# Reshaping a nanobody paratope against UPF0235 protein HRbin27_00914, one variant at a time

The target is the bacterial UPF0235 protein HRbin27_00914, or possibly one domain of it. The binder is a nanobody, a single antibody domain that touches its target mainly through three loops, CDR1, CDR2 and CDR3.

Target sequence: MSLQLTEHRDGSIEFWVHLQPRAARTELAGLRDGALVVRVQSPPVDGAANEALRRFLAELLHVPSRQIAITAGARCRRKRVRVAGVRASDLRQLTASDADD

Starting nanobody: QVQLVETGGGLVQAGGSLRLSCVASGGTSSIWFMGWFRQAPGKERDFVAGIFWASGLTYYQDSVKGRFTISRDNAKNTVYLQMNSLKPEDTAVYYCKATVIIRGTTILVKDVWGRGTLVTVSS

Structure prediction before any mutation:
Amino acid sequence: MSLQLTEHRDGSIEFWVHLQPRAARTELAGLRDGALVVRVQSPPVDGAANEALRRFLAELLHVPSRQIAITAGARCRRKRVRVAGVRASDLRQLTASDADD
Amino acid sequence: QVQLVETGGGLVQAGGSLRLSCVASGGTSSIWFMGWFRQAPGKERDFVAGIFWASGLTYYQDSVKGRFTISRDNAKNTVYLQMNSLKPEDTAVYYCKATVIIRGTTILVKDVWGRGTLVTVSS
Repeated sequence: MSLQLTEHRDGSIEFWVHLQPRAARTELAGLRDGALVVRVQSPPVDGAANEALRRFLAELLHVPSRQIAITAGARCRRKRVRVAGVRASDLRQLTASDADD
Repeated sequence: QVQLVETGGGLVQAGGSLRLSCVASGGTSSIWFMGWFRQAPGKERDFVAGIFWASGLTYYQDSVKGRFTISRDNAKNTVYLQMNSLKPEDTAVYYCKATVIIRGTTILVKDVWGRGTLVTVSS
């Protein structure tokens, strides 16, 4: 299973994130149905969860948080995220199976 | 586990150049990102430059843009930092960092650090 990515002409990349609430900390938890699974402490419908997600991804991807936007699903468990400053191959490597290495 | 060894530090006059190397060994197929950080006496460890392993995309701290170049040789699991037009404020211990992916029931991202190499730029 691979992360489903949309690549835009401006070099930004969009993908789905599936939030899992009530975690002890924000962390990457794998893939589900082509979406990146991220655990968060707060409910996924809360603005705090959106900010936690943006901050987590910015840190993970080594980009400023302003380069990360939630473009759909702001009050939903399934959120659409757009990131500038990374390549599709980097995101695919992050979620690739070790078995195929 | 991934292990990192830095070389290439030393004493250099202002305006001079140095090239740092960082060789990664052990579990290197898990490397996602490699970079250089530096720590001057009494200061926090600061990001200098980084490179994504798959794409080769690079990122630099503003203060070193145009003077420092990060590059890699994936076959040798090595990253380099070419430092040109060195200034006294570049004096620091330079640390190599690798960000590695550990896969199991979840995906973990872990930083591994080298021991550092001292760069001294005299005026």

Residues are numbered sequentially along each chain as shown, not by an antibody scheme. Every structure and every binding outcome below is computed from a modelled interface; none is measured.

The site on the target is mixed in character. Helical residues L60, L61, Q93 and L94 offer a largely greasy surface, with the acidic D90 and the small S89 beside them. A strand edge around L28 and A29 lies to one side, and loop residues such as H62 and R87 border the patch. In the starting model, CDR1 places W32 on L60, L61, Q93 and L94, and F33 on H62. CDR2 brings F52, A54, S55 and L57 to the region around D90, S89 and R87. CDR3 supplies I101 against Q93 and L94, R103 with hydrogen bonds to the target backbone, and T106, I107 and V109 along the strand and helix.

Each variant is built on the running best, the most favorable design so far, and replaces it only if it is predicted to bind better.

## 1. W32F

It is W32F, in CDR1, whose consequences for binding are reported here: binding is predicted to improve. The variant becomes the running best.

The binder's W32 lies across the target's L60, L61, Q93 and L94, and its side chain hydrogen-bonds to the backbone of D90. F32 gives up that hydrogen bond and the contacts with L60 and L61, but rests on D90, Q93 and L94. Phenylalanine is smaller and still aromatic, so it may simply fit better here. The contact list alone, which mostly shows losses, does not explain the gain.

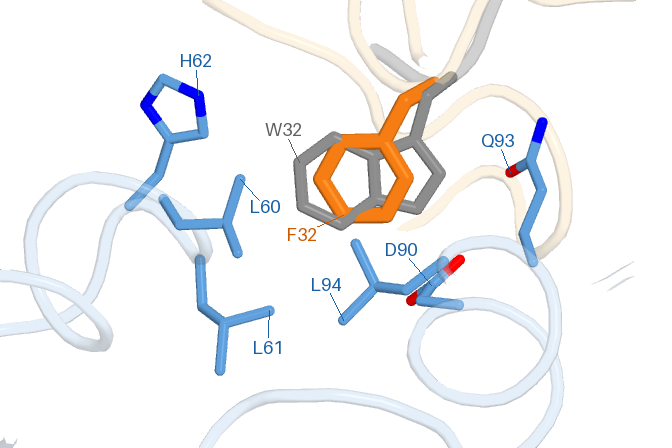
W32F beside target residues L60, L61, D90, Q93 and L94, with the old side chain gray, the new one orange and the target blue. These views use one predicted model apiece and draw its polar contacts as dashes; the text follows the consensus of the predictions, so the two can differ.

## 2. F32Y + A54V

Mutant: F32Y + A54V; predicted classification: affinity-reducing. The running best keeps F32 and A54.

Tyrosine at 32 holds the same neighbors as phenylalanine: D90, Q93 and L94 on the target. At position 54 in CDR2, alanine sits against S89, whereas the larger valine leans on Q93 instead. Elsewhere, the binder's F52 loses its contact with V86. The added hydroxyl at 32 and the added bulk at 54 are both plausible causes, but because the mutations arrive together, neither can be blamed alone.

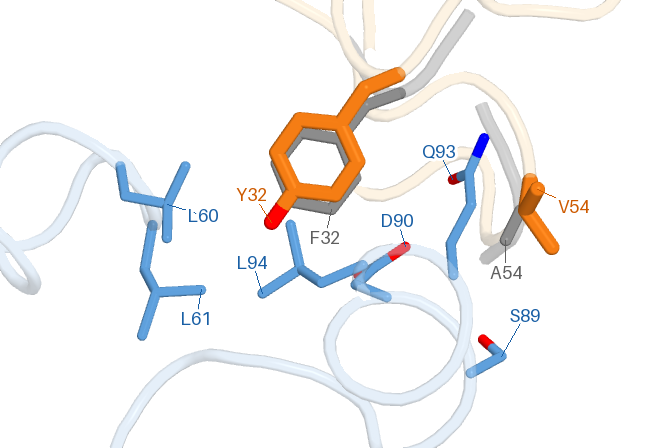
F32Y and A54V near target residues S89, D90, Q93 and L94.

## 3. I107P

When I107P is introduced into the running best, predicted binding to the target holds steady. The variant is not carried forward.

I107 is a CDR3 residue lying against L28 and G30 on the target's strand edge. P107 keeps both neighbors and also touches A29. Proline is another compact, nonpolar side chain, which probably explains why this spot accepts it. The extra contact brings no visible benefit in the prediction.

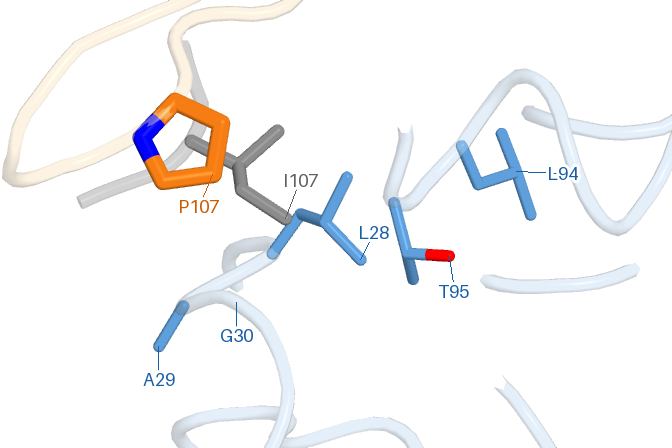
I107P along target residues L28, A29 and G30.

## 4. A54H

It is A54H, in CDR2, whose consequences for binding are reported here: binding is predicted to worsen, and by a large margin. Alanine stays.

In the running best, A54 is a small residue tucked against the target's S89. With histidine in its place, the model does not settle on a trustworthy arrangement, so no new contacts can be described. The likeliest reason is size: histidine is much bulkier than alanine and may not fit where a single methyl group does.

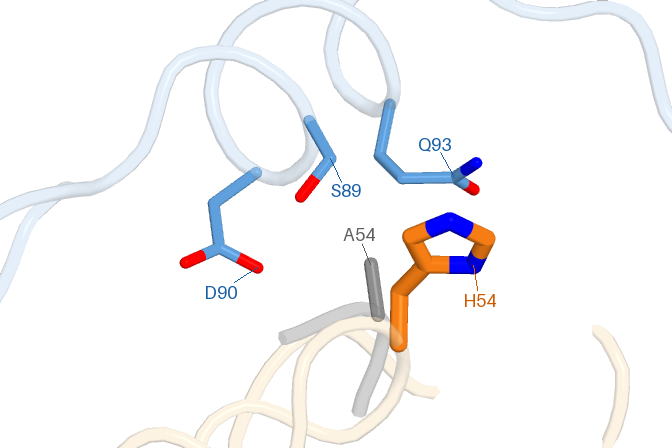
A54H facing target residues S89, D90 and Q93.

## 5. I101L

Mutant: I101L; predicted classification: affinity-enhancing. L101 joins F32 in the running best.

This CDR3 residue faces the target's helix. I101 touches L94, while L101 reaches both Q93 and L94. Other parts of the interface shift as well: A54 now meets Q93, and T106 meets E27 and A29, while Y59 lets go of V63. Leucine and isoleucine are equally greasy and the same size, so the difference probably lies in shape, with leucine's branching suiting this surface better.

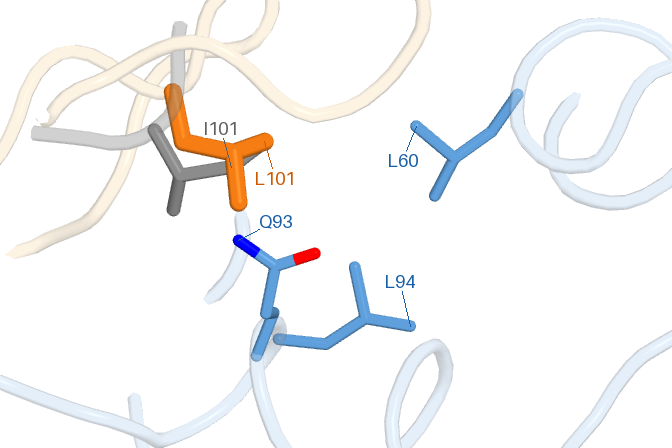
I101L against target residues Q93 and L94.

## 6. L108I

When L108I is introduced into the running best, predicted binding to the target holds steady. The running best is unchanged and keeps L108.

Position 108, in CDR3, lies against the target's R25. Leucine and isoleucine both make that contact. Although R25 is charged, its side chain has a long hydrocarbon stretch that can accept a greasy neighbor, and either of these similar residues seems able to provide one.

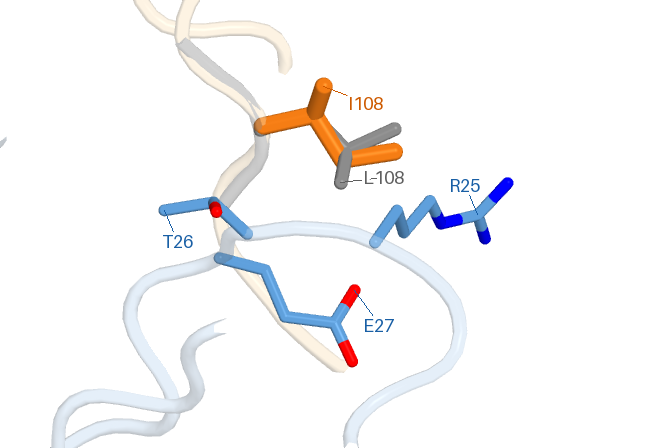
L108I next to target residue R25, with T26 and E27 nearby.

## 7. R103E

It is R103E, in CDR3, whose consequences for binding are reported here: binding is predicted to worsen severely. Arginine stays.

The side chain of R103 hydrogen-bonds to the target backbone at Q93. E103 loses that bond and rests against S97 instead. The mutation also replaces a long, positively charged side chain with a shorter, negative one. Loss of the hydrogen bond is a reasonable explanation for the decline, and the contact with S97 evidently does not make up for it.

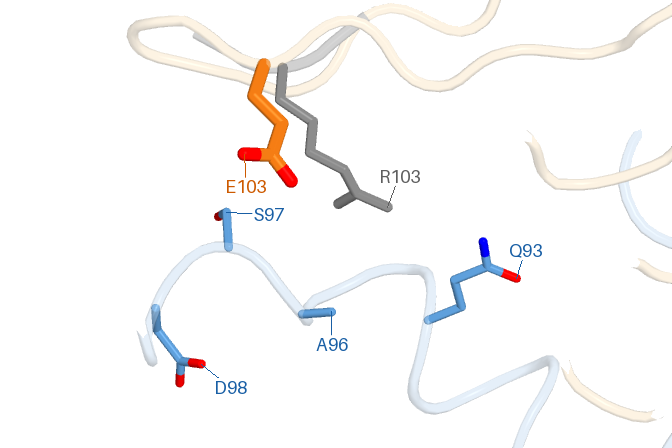
R103E near target residues Q93, A96, S97 and D98.

## 8. L101H

Mutant: L101H; predicted classification: strongly affinity-reducing. The running best keeps L101.

L101 covers Q93 and L94 on the target's helix. Once histidine replaces it, the model offers no reliable placement for the new side chain, so its contacts remain unknown. Histidine is more polar than leucine, which may make it a poor partner for a greasy residue such as L94.

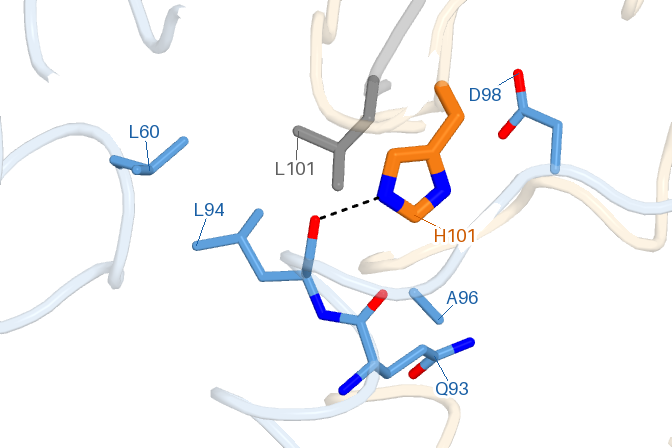
L101H at the target surface formed by L60, Q93 and L94.

## 9. L108D

When L108D is introduced into the running best, predicted binding to the target declines. L108 is retained.

On paper this mutation looks attractive, since position 108 faces the positively charged R25. The model does show D108 forming a salt bridge with R25. It also puts D108 close to E27, another acid on the target, and like charges repel. That repulsion, along with the loss of leucine's greasy contact, may outweigh the salt bridge.

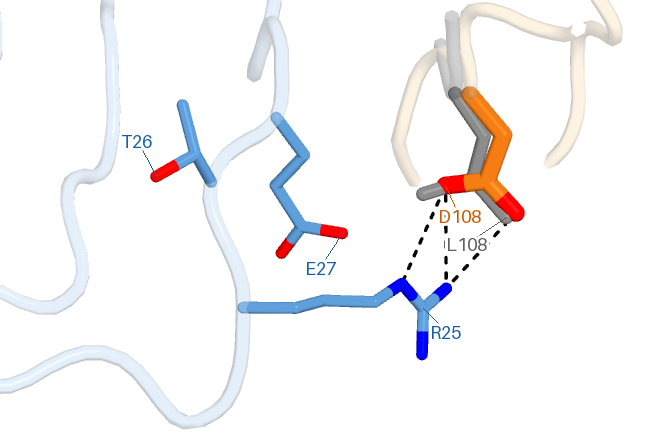
L108D between target residues R25 and E27.

## 10. L57R

It is L57R, in CDR2, whose consequences for binding are reported here: binding is predicted to hold. The running best stays as it is, with L57.

L57 lies on V86 and R87 of the target. R57 makes quite different contacts: its side chain hydrogen-bonds to the backbone of L61 and G85, forms a salt bridge with D90, and rests on G85 and V86. In exchange, the contact with R87 goes, A54 loses touch with Q93, and the backbone hydrogen bond from S55 to D90 disappears. The new polar contacts may be roughly cancelled by these losses.

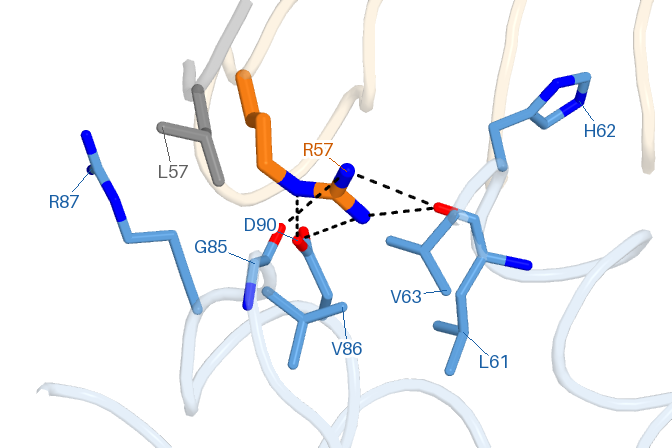
L57R among target residues L61, G85, V86, R87 and D90.

## 11. L101V + T106V

Mutant: L101V + T106V; predicted classification: affinity-reducing. Neither mutation enters the running best.

Both residues are in CDR3. L101 touches Q93 and L94, while the shorter V101 keeps only L94. T106 hydrogen-bonds to the target's E27 and sits against E27 and A29; V106 has no hydroxyl, loses that bond, and makes only slight contact with L28 and R39. Elsewhere, R103 gains A96 and I107 gains G30, but F32 loses L60. Either substitution could weaken the interface, and this pairing cannot show which matters more.

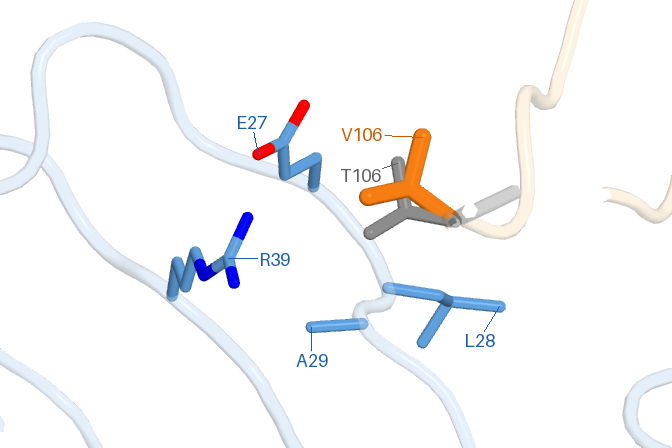
T106V near target residues E27, L28, A29 and R39.

## 12. L108E

When L108E is introduced into the running best, predicted binding to the target declines. L108 remains in place.

Here is the other acidic residue at 108, one carbon longer than aspartate. E108 only grazes R25, and no salt bridge appears in the model. The acid thus gives up leucine's greasy contact without a clear electrostatic return, which is a plausible reason for the loss.

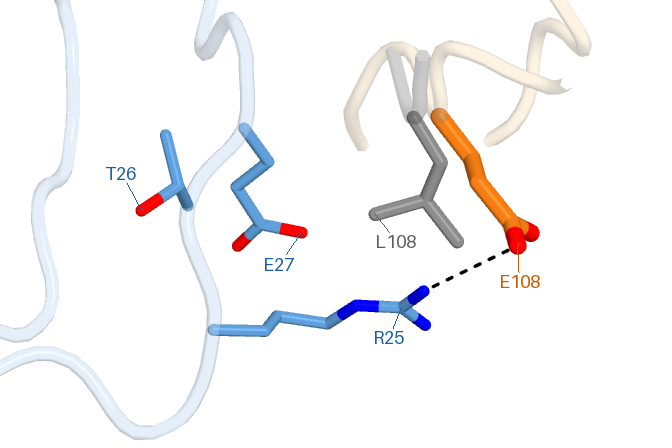
L108E beside target residues R25, T26 and E27.

## 13. F32L + L108Y

It is F32L + L108Y whose consequences for binding are reported here: binding is predicted to worsen greatly. The running best keeps F32 and L108.

F32 lies over L60, L61, D90, Q93 and L94, and L108 lies on R25. With both residues changed, the model gives no dependable position for either new side chain. Leucine is greasy but lacks phenylalanine's flat ring, and tyrosine is much larger than leucine. Either change might be responsible, and the contacts cannot separate them.

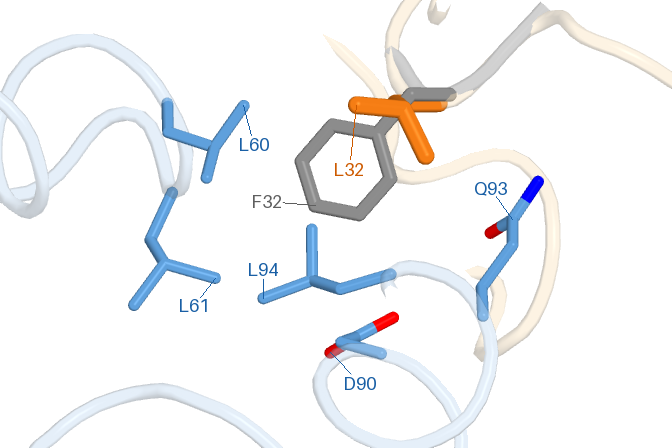
F32L over target residues L60, L61, D90, Q93 and L94.

## 14. F32K

Mutant: F32K; predicted classification: strongly affinity-reducing. Phenylalanine stays at 32.

This time position 32 changes alone. The ring that covers L60, L61, D90, Q93 and L94 is replaced by a flexible, positively charged chain, and the model cannot place it with confidence. The acidic D90 might seem to invite a lysine, but much of the surrounding surface is greasy, and a charged group is likely to be poorly suited to it.

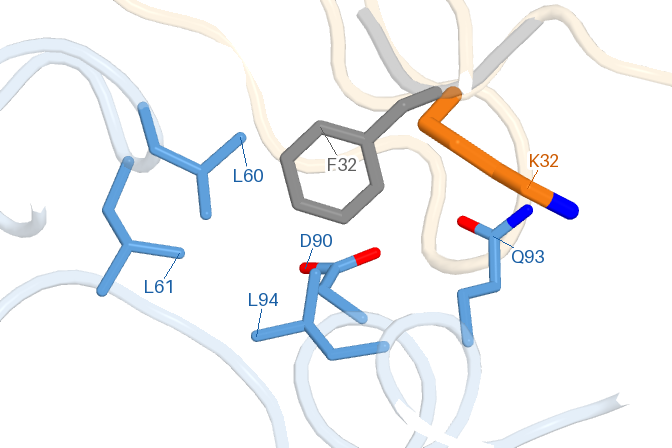
F32K laid onto the earlier design's pose, with target residues L60, L61, D90, Q93 and L94.

## 15. F33K + L108I

When F33K + L108I is introduced into the running best, predicted binding to the target improves by a large margin. Both mutations are carried forward.

F33, next door to F32 in CDR1, touches only H62 on the target. K33 instead uses its side chain to hydrogen-bond to the backbone of E59 and L60. I108 keeps the contact with R25 that L108 makes. Elsewhere, R103 gains a contact with D98, while the binder's D111 comes close to E59, an unfavorable pairing of like charges. L108I alone leaves the prediction about level on this same background, so F33K probably accounts for most of the gain, although it is not tested by itself.

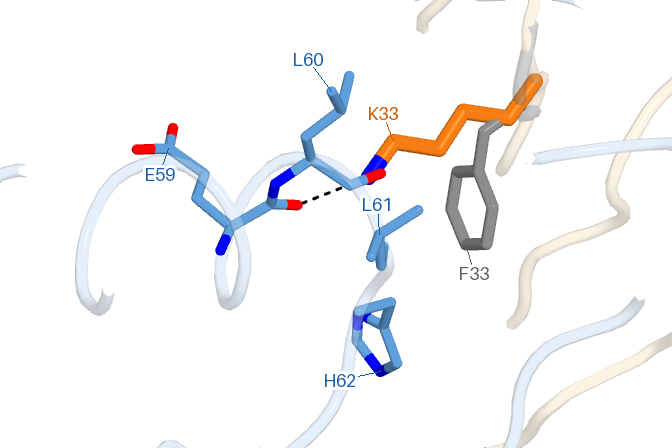
F33K near target residues E59, L60 and H62.

## 16. F32I

It is F32I whose consequences for binding are reported here: binding is predicted to worsen sharply. F32 is kept.

F32 rests on L60, D90, Q93 and L94, while I32 holds on to Q93 alone. The neighboring I31 gains a backbone hydrogen bond to Q93, but A54 and L101 lose their contacts with that residue, and T106 loses A29. Isoleucine is greasy yet has no aromatic ring, and it seems unable to cover the same surface.

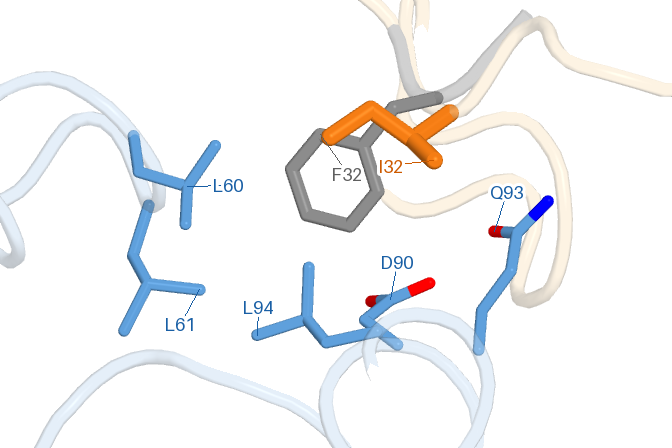
F32I over target residues L60, D90, Q93 and L94.

## The resulting design

The overall best is the design carrying W32F, I101L, F33K and L108I. It is predicted to bind far better than the starting nanobody, and its modelled interface is confident. Whether it truly binds is unknown.

Final nanobody: QVQLVETGGGLVQAGGSLRLSCVASGGTSSIFKMGWFRQAPGKERDFVAGIFWASGLTYYQDSVKGRFTISRDNAKNTVYLQMNSLKPEDTAVYYCKATVLIRGTTIIVKDVWGRGTLVTVSS

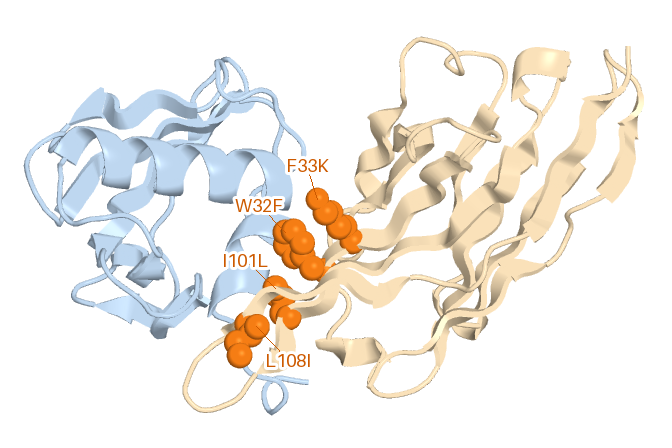
The whole final complex, with the target pale blue, the binder pale orange and the side chains that differ from the start as orange spheres.

## What this target wants from a binder

The predictions favor a flat aromatic residue at the center of the site. At position 32, over L60, D90, Q93 and L94, phenylalanine is preferred to tryptophan. Lysine and isoleucine each fare far worse on their own. Tyrosine and leucine also appear in weaker variants, but only alongside other mutations, so the case against them is less certain.

Next to it, position 33 favors a lysine that can reach the backbone of E59 and L60. That lesson rests on a paired variant, though its partner mutation is neutral alone.

In CDR3, position 101 wants leucine against Q93 and L94. Isoleucine is somewhat less favorable and histidine much less so; valine is tested only in a pair. Position 103 wants arginine, whose side chain hydrogen-bonds to the target backbone and, in the final model, also forms a salt bridge with D98. Glutamate there is strongly disfavored. Position 108 wants a greasy, branched residue on R25, and leucine and isoleucine serve about equally. Acids are disfavored despite the positive charge opposite, a reminder to check what else lies nearby, here E27.

In CDR2, position 54 favors a small residue against S89 and Q93, and histidine is a clear thing to avoid. Some positions are more forgiving: 57 accepts leucine or arginine, and 107 accepts isoleucine or proline, with little predicted change. T106, which hydrogen-bonds to E27, looks worth keeping, but its replacement is never tested alone.

Overall, the predictions favor an aromatic and greasy core, with positively charged side chains at the edges where they can reach the target's backbone. They disfavor polar or charged groups pressed against the greasy helix, bulk where space is tight, and acids placed near the target's own acids.